A nanobody against a bacterial STAS domain

A phenylalanine on a helix stands out among the aliphatic and polar side chains of this site, which belongs to a STAS domain-containing protein from Ignavibacteria. The structures and binding changes described here are a computational model's predictions, not observations.

The target sequence is MSEDFTIISELNNNILVLKTNGYINNTGGEKIAQEFSKHQDSVKKVVIDLEKSNVVNSIGISYLLEIVESLNESGGKLFFTNLDPTIEKTFQIMGIFQFAEKTDSIDSVVG

The starting nanobody, numbered sequentially along its chain, is EVQLQASGGGLVQPGGSLRLSCAASGIHSKRYMMSWYRQAPGKQREVVATILKSALTRYQDSVEGRFTISRDMAKNTVYLQMNSLKPEDTAVYFCNAILFDRDFEDYWGQGTQVTVSS

The predicted pose of the binder on its target:
């Protein structure tokens, strides 16, 4: 069986970049959270690159909020970049931007 | 069925305090978000404060430091403590719940009026 969801993770200057590919539902959201947990003690900034993720559901979003909760305990922040307009609207409606930030590029978070 | 009942509004002088309550029934979700919104005359409804089931909170900039959102899990009630009230806080206040167990659904309580005037 092939998986529908994949992640490429990169650690750069204590910033974790997660480049996701696929549907951020219960399965995708869980995989994002699992990848974050491997690094959570060593990073304070996480960027999720959504260039290849065009669809989310509410369960997937709840996993992203788990990452927000973990980062807030250490004074860290969650960022999103390359958002499809539909995902951006969904995140606004679901309140995700109350807890996380948009960024135009990974370089602006590093700097 | 989810039902939200907001109460605690009233008339208060500038600098005063009020505590709003939102009694909730029918929430059985493992993960949810509760918020207070307000709508002033002639303005769009805006979020004031939010609390996650985990108790993580967020506030609109104009109320941070003056308002506190909290929850009593035993009574299924969310509160908004409003201190140092200003005339600009005059609005109808609504409570809202978003549940993450299903496709996007949100629930609203009836509004409660808060009026801050000398």
């Amino acid at each position: 069986m092939s998986e529908d969801f994949t992640i490429i993770s990169e650690l750069n200057n204590n910033i974790l970049v997660l480049k996701t590919n696929g549907y951020i539902n219960n399965t995708g959201g869980e995989k994002i959270a699992q990848e974050f947990s491997k690094h959570q003690d060593s990073v304070k900034k996480v960027v999720i690159d959504l260039e290849k993720s065009n669809v989310v559901n509410s369960i997937g979003i709840s996993y992203l909020l788990e990452i927000v909760e973990s980062l807030n305990e250490s004074g860290g922040k969650l960022f999103f970049t390359n958002l499809d307009p539909t995902i951006e609207k969904t995140f606004q409606i679901m309140g995700i931007f109350q807890f996380a930030e948009k960024t135009d590029s990974i370089d602006s978070v590093v700097g | 069925e989810v039902q939200l009942q907001a109460s605690g509004g009233g008339l208060v002088q500038p600098g005063g305090s009020l505590r709003l309550s939102c009694a909730a029934s029918g929430i059985h979700s493992k993960r949810y978000m509760m918020s207070w919104y307000r709508q002033a005359p002639g303005k769009q409804r805006e979020v004031v404060a939010t609390i996650l089931k985990s108790a993580l909170t967020r506030y609109q900039d104009s109320v941070e430091g003056r308002f506190t959102i909290s929850r009593d899990m035993a009574k299924n009630t969310v509160y908004l403590q409003m201190n140092s009230l200003k005339p600009e806080d005059t609005a109808v206040y609504f409570c809202n719940a978003i549940l993450f167990d299903r496709d996007f659904e949100d629930y609203w309580g009836q509004g409660t009026q808060v009026t801050v005037s000398s």

That phenylalanine is the target's Phe99, and the nanobody's CDR2 gathers around it, also reaching the target's Glu69, Asn72 and Gln98. CDR3 lies against the target's Ser58 to Leu65 stretch and Met94. Every mutation is in the nanobody, and each variant is made from and compared with the parent, the best design so far.

We begin in CDR2 with Thr50Leu + Leu52Lys + Leu56Trp. Thr50 hydrogen-bonds to the target's Gln98, both leucines lie against its Glu69, and all three touch its Phe99. The bottom line is far poorer predicted binding, with no reliable placement of the nanobody. Removing a hydrogen bond while adding charge and bulk around one ring may be too much, but the effects cannot be separated.

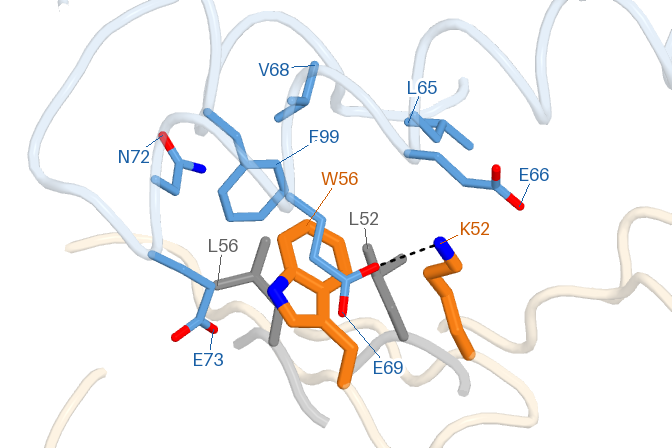
Leu56Trp and Leu52Lys near the target's Glu69, Asn72 and Phe99, with old side chains gray, new ones orange and target residues blue. These views use one predicted model apiece and draw its polar contacts as dashes; the text counts only contacts that most of the models share.

Arg102Glu reverses a charge in CDR3, where the arginine's backbone hydrogen-bonds to the target's Ser58. With this mutation, predicted binding improves, and it is carried forward. The backbone bond persists, while the nanobody's Phe104 gains packing on the target's Asn57, Ser58 and Thr90. The benefit may come from how the loop settles, since the glutamate side chain shows no partner.

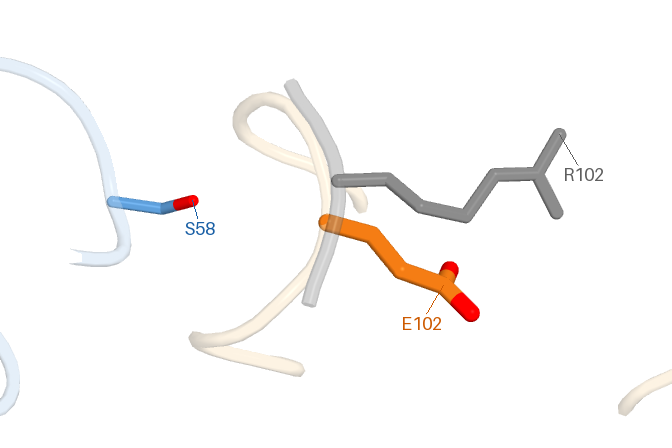
Arg102Glu beside the target's Ser58.

Thr50His puts a ring in place of the threonine that hydrogen-bonds to the target's Gln98. This is probably a much worse binder. Histidine still packs on the target's Gln98 and Phe99, but the hydrogen bond is gone, as is the one from Glu102 to the target's Ser58. A small hydroxyl-bearing residue seems to fit better here.

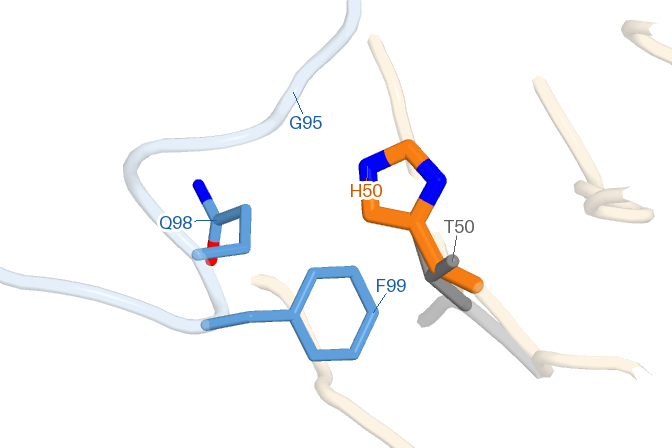
Thr50His with the target's Gly95, Gln98 and Phe99.

Ser35Pro + Leu52Thr + Thr57Phe spans CDR1 and CDR2. Leu52 packs on the target's Glu69 and Phe99, while Ser35 only grazes its Gln98 and Thr57 its Phe99. The variant is predicted to perform far worse than the parent, and no dependable complex emerges. Proline could disturb the fold and threonine offers less hydrophobic surface than leucine, though neither is tested alone.

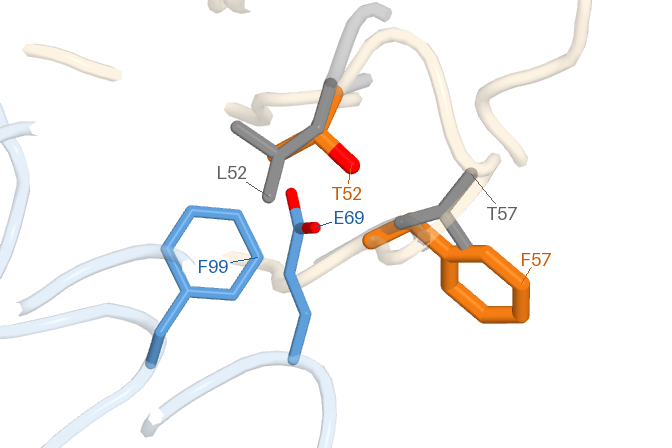
Leu52Thr and Thr57Phe near the target's Glu69 and Phe99.

Thr57Trp + Phe100Tyr + Glu102Asp alters the same peripheral threonine and two CDR3 residues. Phe100 rests on the target's Ile61, Ser62, Leu65 and Met94, and Glu102 makes the backbone bond to its Ser58. Relative to the parent, this probably binds far worse. The binding mode is too uncertain to read contacts from, although a hydroxyl brought into that largely hydrophobic patch is one suspect.

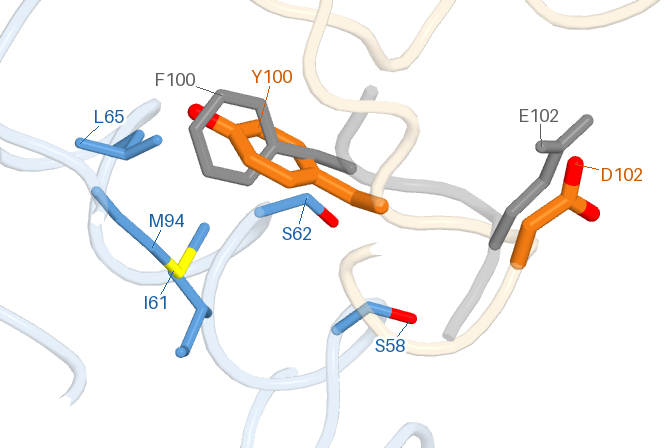
Phe100Tyr and Glu102Asp with the target's Ser58, Ile61, Ser62, Leu65 and Met94.

Arg58Gly removes a CDR2 side chain that, in this parent, packs on the target's Phe99. The variant is predicted to be a much stronger binder and becomes the parent. Glycine hardly reaches the target, but the nanobody's Met33 now packs on the target's Met94, Ser54 packs on its Glu69, and framework Tyr37 hydrogen-bonds to its Ile93 backbone. A little packing is lost elsewhere. I suspect that removing the long side chain lets the nanobody seat itself better.

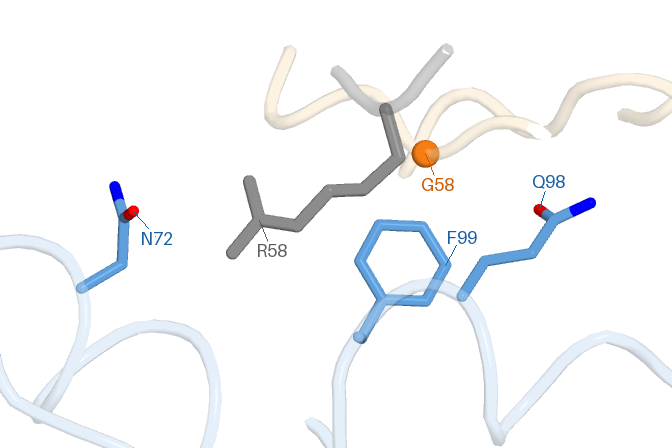
Arg58Gly near the target's Asn72, Gln98 and Phe99.

Tyr59Phe takes the hydroxyl off a CDR2 residue that just brushes the target's Gln98. The upshot is essentially unchanged predicted binding, so the parent stays. Phenylalanine makes the same slight contact, suggesting that the hydroxyl contributes little.

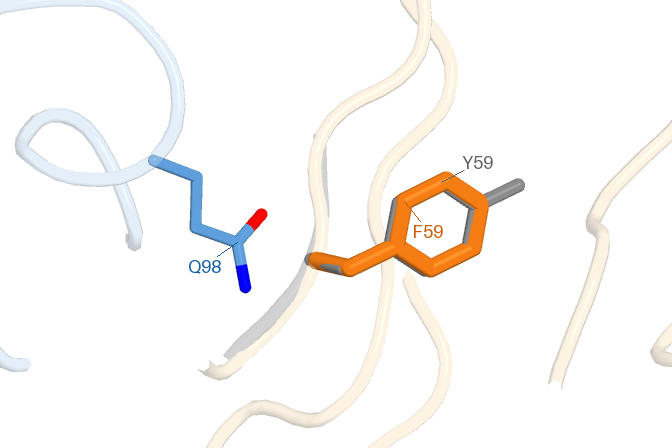
Tyr59Phe beside the target's Gln98.

Next is Arg31Phe + Thr57Ser + Gly58Lys. Arg31, in CDR1, forms a salt bridge with the target's Glu66, hydrogen-bonds to its Ser62 and packs on its Tyr63; the other two sit lightly by its Phe99. With these mutations, predicted binding weakens. Phe31 trades the polar bonds for packing along the helix, and Lys58 leans on the target's Phe99. The Met33 and Tyr37 contacts that arrived with glycine disappear, so a long side chain at 58 may again be the obstacle, though it is not isolated.

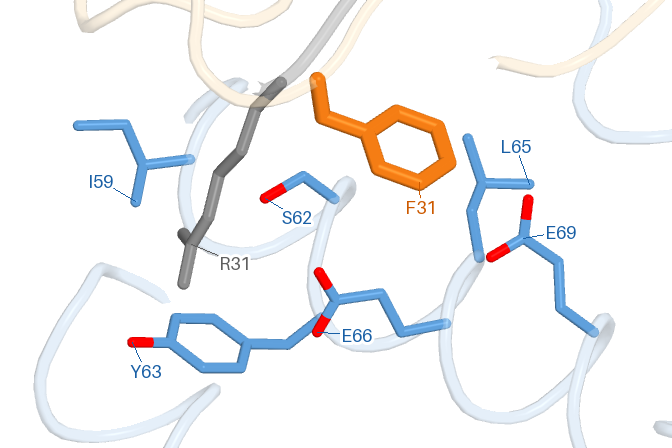
Arg31Phe with the target's Ser62, Tyr63, Leu65, Glu66 and Glu69.

Asp101Leu replaces a CDR3 acid in faint contact with the target's Ile59. It is probably a neutral change and is not kept. Leu101 hydrogen-bonds to the target's Ser58 through its backbone, which requires no particular side chain.

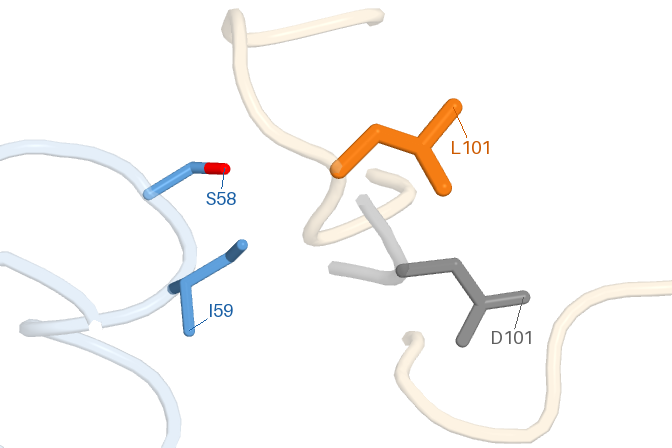
Asp101Leu near the target's Ser58 and Ile59.

Arg31Lys keeps the positive charge on the residue that meets the target's Ser62, Tyr63 and Glu66. In the model it performs on par with the parent, which is retained. Lysine preserves only the salt bridge, so arginine's other contacts appear dispensable.

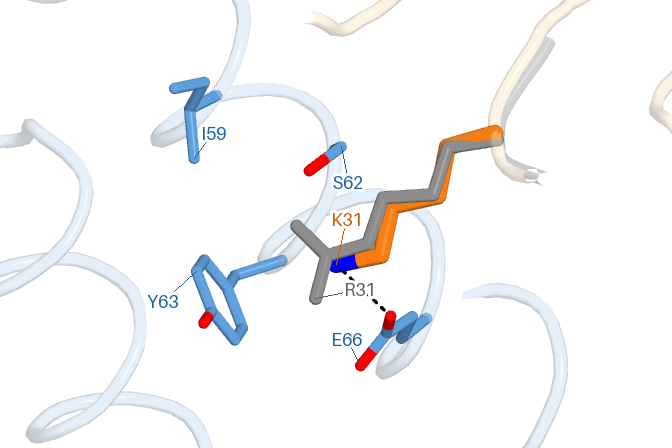
Arg31Lys with the target's Ile59, Ser62, Tyr63 and Glu66.

Phe100Ser + Asp103Arg + Phe104Tyr reworks CDR3. Both phenylalanines pack on the target's Ser58 and Met94, with Phe100 also covering its Ile61, Ser62 and Leu65, while Asp103 skims its Ser58. Compared with the parent, the variant probably binds far worse. Ser100 scarcely meets the target, Arg103 finds no lasting partner, and Tyr104 makes a backbone bond to the target's Ser58. Uncovering the hydrophobic patch is a likely cost, though the other mutations may contribute.

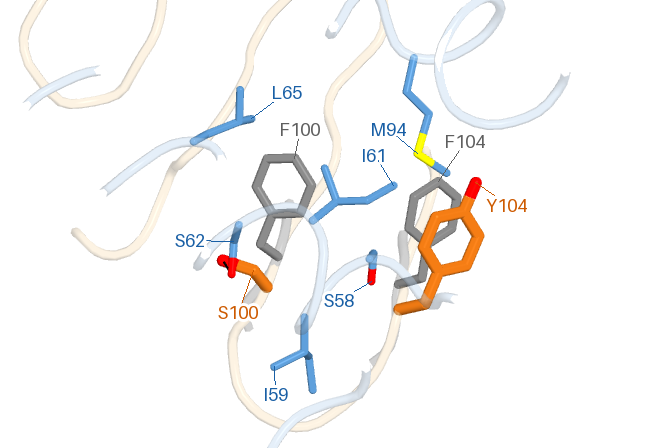
Phe104Tyr and Phe100Ser with the target's Ser58, Ile61, Ser62, Leu65 and Met94.

Phe100Trp enlarges the ring on that same patch, between the target's Ile61, Leu65 and Met94. The variant is expected to be a much weaker binder. Tryptophan retains packing only on the target's Leu65, and the nanobody's Arg31 and Ser54 lose their hydrogen bonds to the target's Ser62 and Glu69. The indole seems too large to sit where the phenyl ring does.

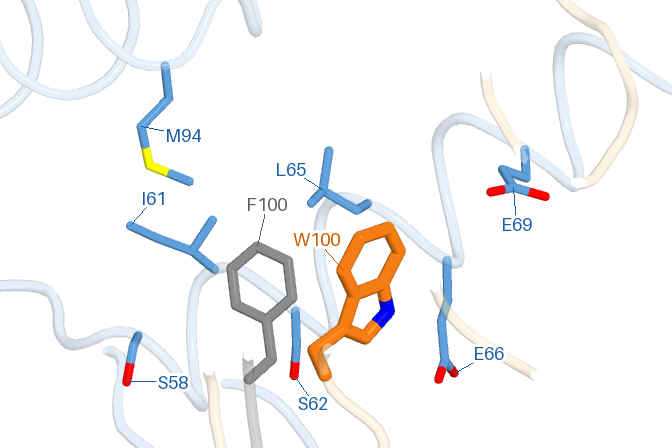
Phe100Trp with the target's Ser58, Ile61, Ser62, Leu65 and Met94.

His28Thr + Arg31Ser + Ile98Lys combines two CDR1 mutations with one in CDR3. His28 has no persistent target contact, Arg31 holds the salt bridge to the target's Glu66, and Ile98 packs on its Met94. The net result is improved predicted binding, and all three are carried forward. Thr28 stays clear of the target, Ser31 makes only slight contact, and Lys98 still packs on the target's Met94, presumably through its aliphatic stem. The nanobody's Met33 shifts from the target's Met94 to its Leu65. These contacts do not explain the gain, but the salt bridge is apparently not required.

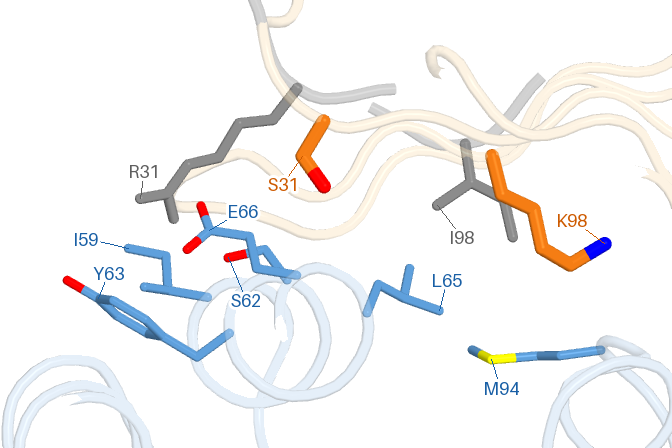
Arg31Ser and Ile98Lys near the target's Ser62, Tyr63, Leu65, Glu66 and Met94.

Tyr59Thr removes the ring from the residue brushing the target's Gln98. With it, predicted binding holds steady, and the parent stays. Threonine's contact is just as slight, so this position seems to ask little of its side chain.

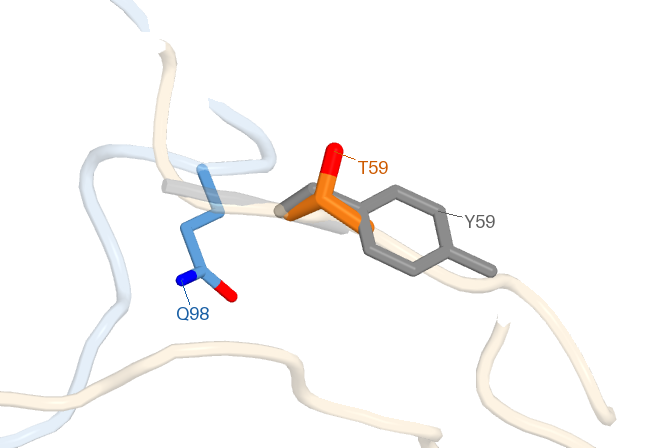
Tyr59Thr beside the target's Gln98.

Leu52Glu + Ser54Arg + Phe100Leu touches both sides of the site. Leu52 packs on the target's Glu69 and Phe99, Ser54 hydrogen-bonds to that glutamate, and Phe100 covers the hydrophobic patch. This is probably a far worse binder, and the model finds no convincing way to dock it. An acid beside the target's Glu69 could be repelled, but any of the three might be responsible.

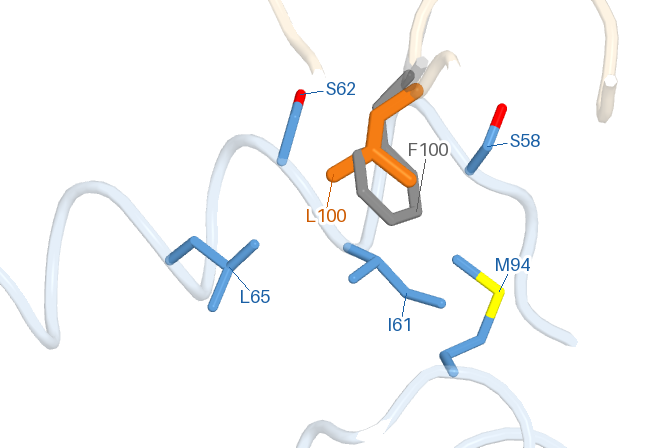
Phe100Leu with the target's Ser58, Ile61, Ser62, Leu65 and Met94.

Leu52Val shortens the side chain lying against the target's Glu69 and Phe99. Its predicted performance is far below the parent's. Valine touches both residues still, but the nanobody's Ser54 stops packing on the target's Glu69 and Met33 moves from the target's Leu65 back to its Met94. Those shifts seem modest for so large a loss; perhaps leucine's reach and shape fill the space more closely.

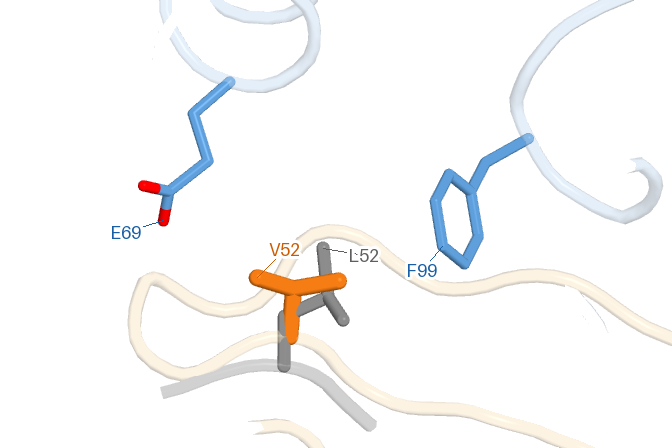
Leu52Val with the target's Glu69 and Phe99.

Phe100Tyr, now alone, adds a hydroxyl to the ring that spans the target's Ser58, Ile61, Ser62, Leu65 and Met94. Relative to the parent, it probably binds far worse. Tyrosine keeps only the Ser62 and Leu65 contacts, and the nanobody's Asp101 loses its backbone bond to the target's Ser58. There may be neither room nor a polar partner for the hydroxyl.

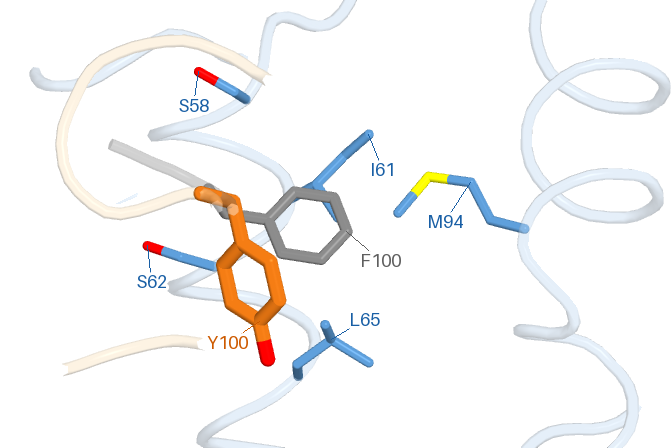
Phe100Tyr with the target's Ser58, Ile61, Ser62, Leu65 and Met94.

Phe100Ile puts a branched aliphatic residue in place of the ring on that patch. Set against the parent, it is predicted to be a much weaker binder. Isoleucine also packs only on the target's Ser62 and Leu65, and Asp101 again loses its bond. The nanobody's Phe104 picks up the target's Ser58 and Ile61, evidently without compensating. Hydrophobicity alone seems insufficient, and the size and flatness of a phenyl ring probably matter.

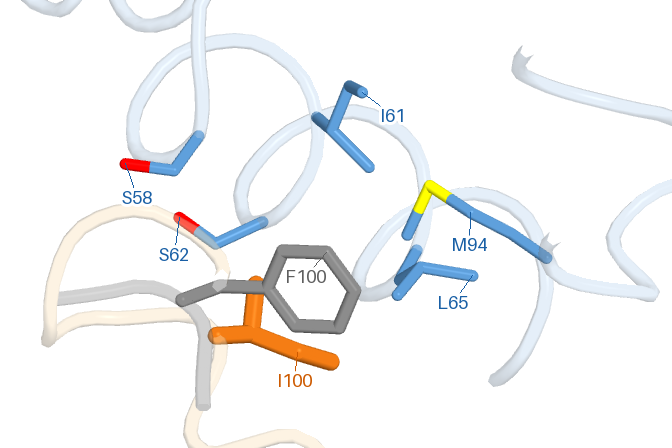
Phe100Ile with the target's Ser58, Ile61, Ser62, Leu65 and Met94.

The best design overall carries His28Thr + Arg31Ser + Arg58Gly + Ile98Lys + Arg102Glu. It is predicted to bind far better than the starting nanobody, with a confidently modelled interface.

Its sequence is EVQLQASGGGLVQPGGSLRLSCAASGITSKSYMMSWYRQAPGKQREVVATILKSALTGYQDSVEGRFTISRDMAKNTVYLQMNSLKPEDTAVYFCNAKLFDEDFEDYWGQGTQVTVSS

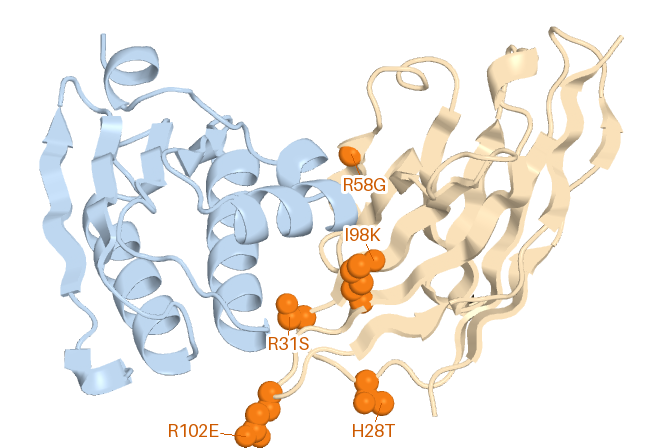
The whole final complex, with the target pale blue, the nanobody pale orange and side chains that differ from the start as orange spheres.

What the predictions favor against this target is close fit on two neighboring surfaces. Over the target's Ile61, Leu65 and Met94, the nanobody does best with phenylalanine at 100, flanked by Met33, Lys98 and Phe104, and with a CDR3 backbone bond to the target's Ser58. Around the target's Phe99, the favored residues are leucine at 52 and a small hydroxyl-bearing threonine at 50 to bond with the target's Gln98. Ser54, bonded to the target's Glu69, and Leu56 complete that surface, though neither is tested alone.

Glycine is favored at nanobody position 58, perhaps because it lets Tyr37 reach the target's Ile93 backbone, and glutamate is preferred to arginine at 102. Positions 59 and 101 tolerate the substitutions tried, and 31 need not be charged. The predictions argue against a long basic side chain at 58, histidine at 50, shortening Leu52, and making Phe100 larger, more polar or aliphatic.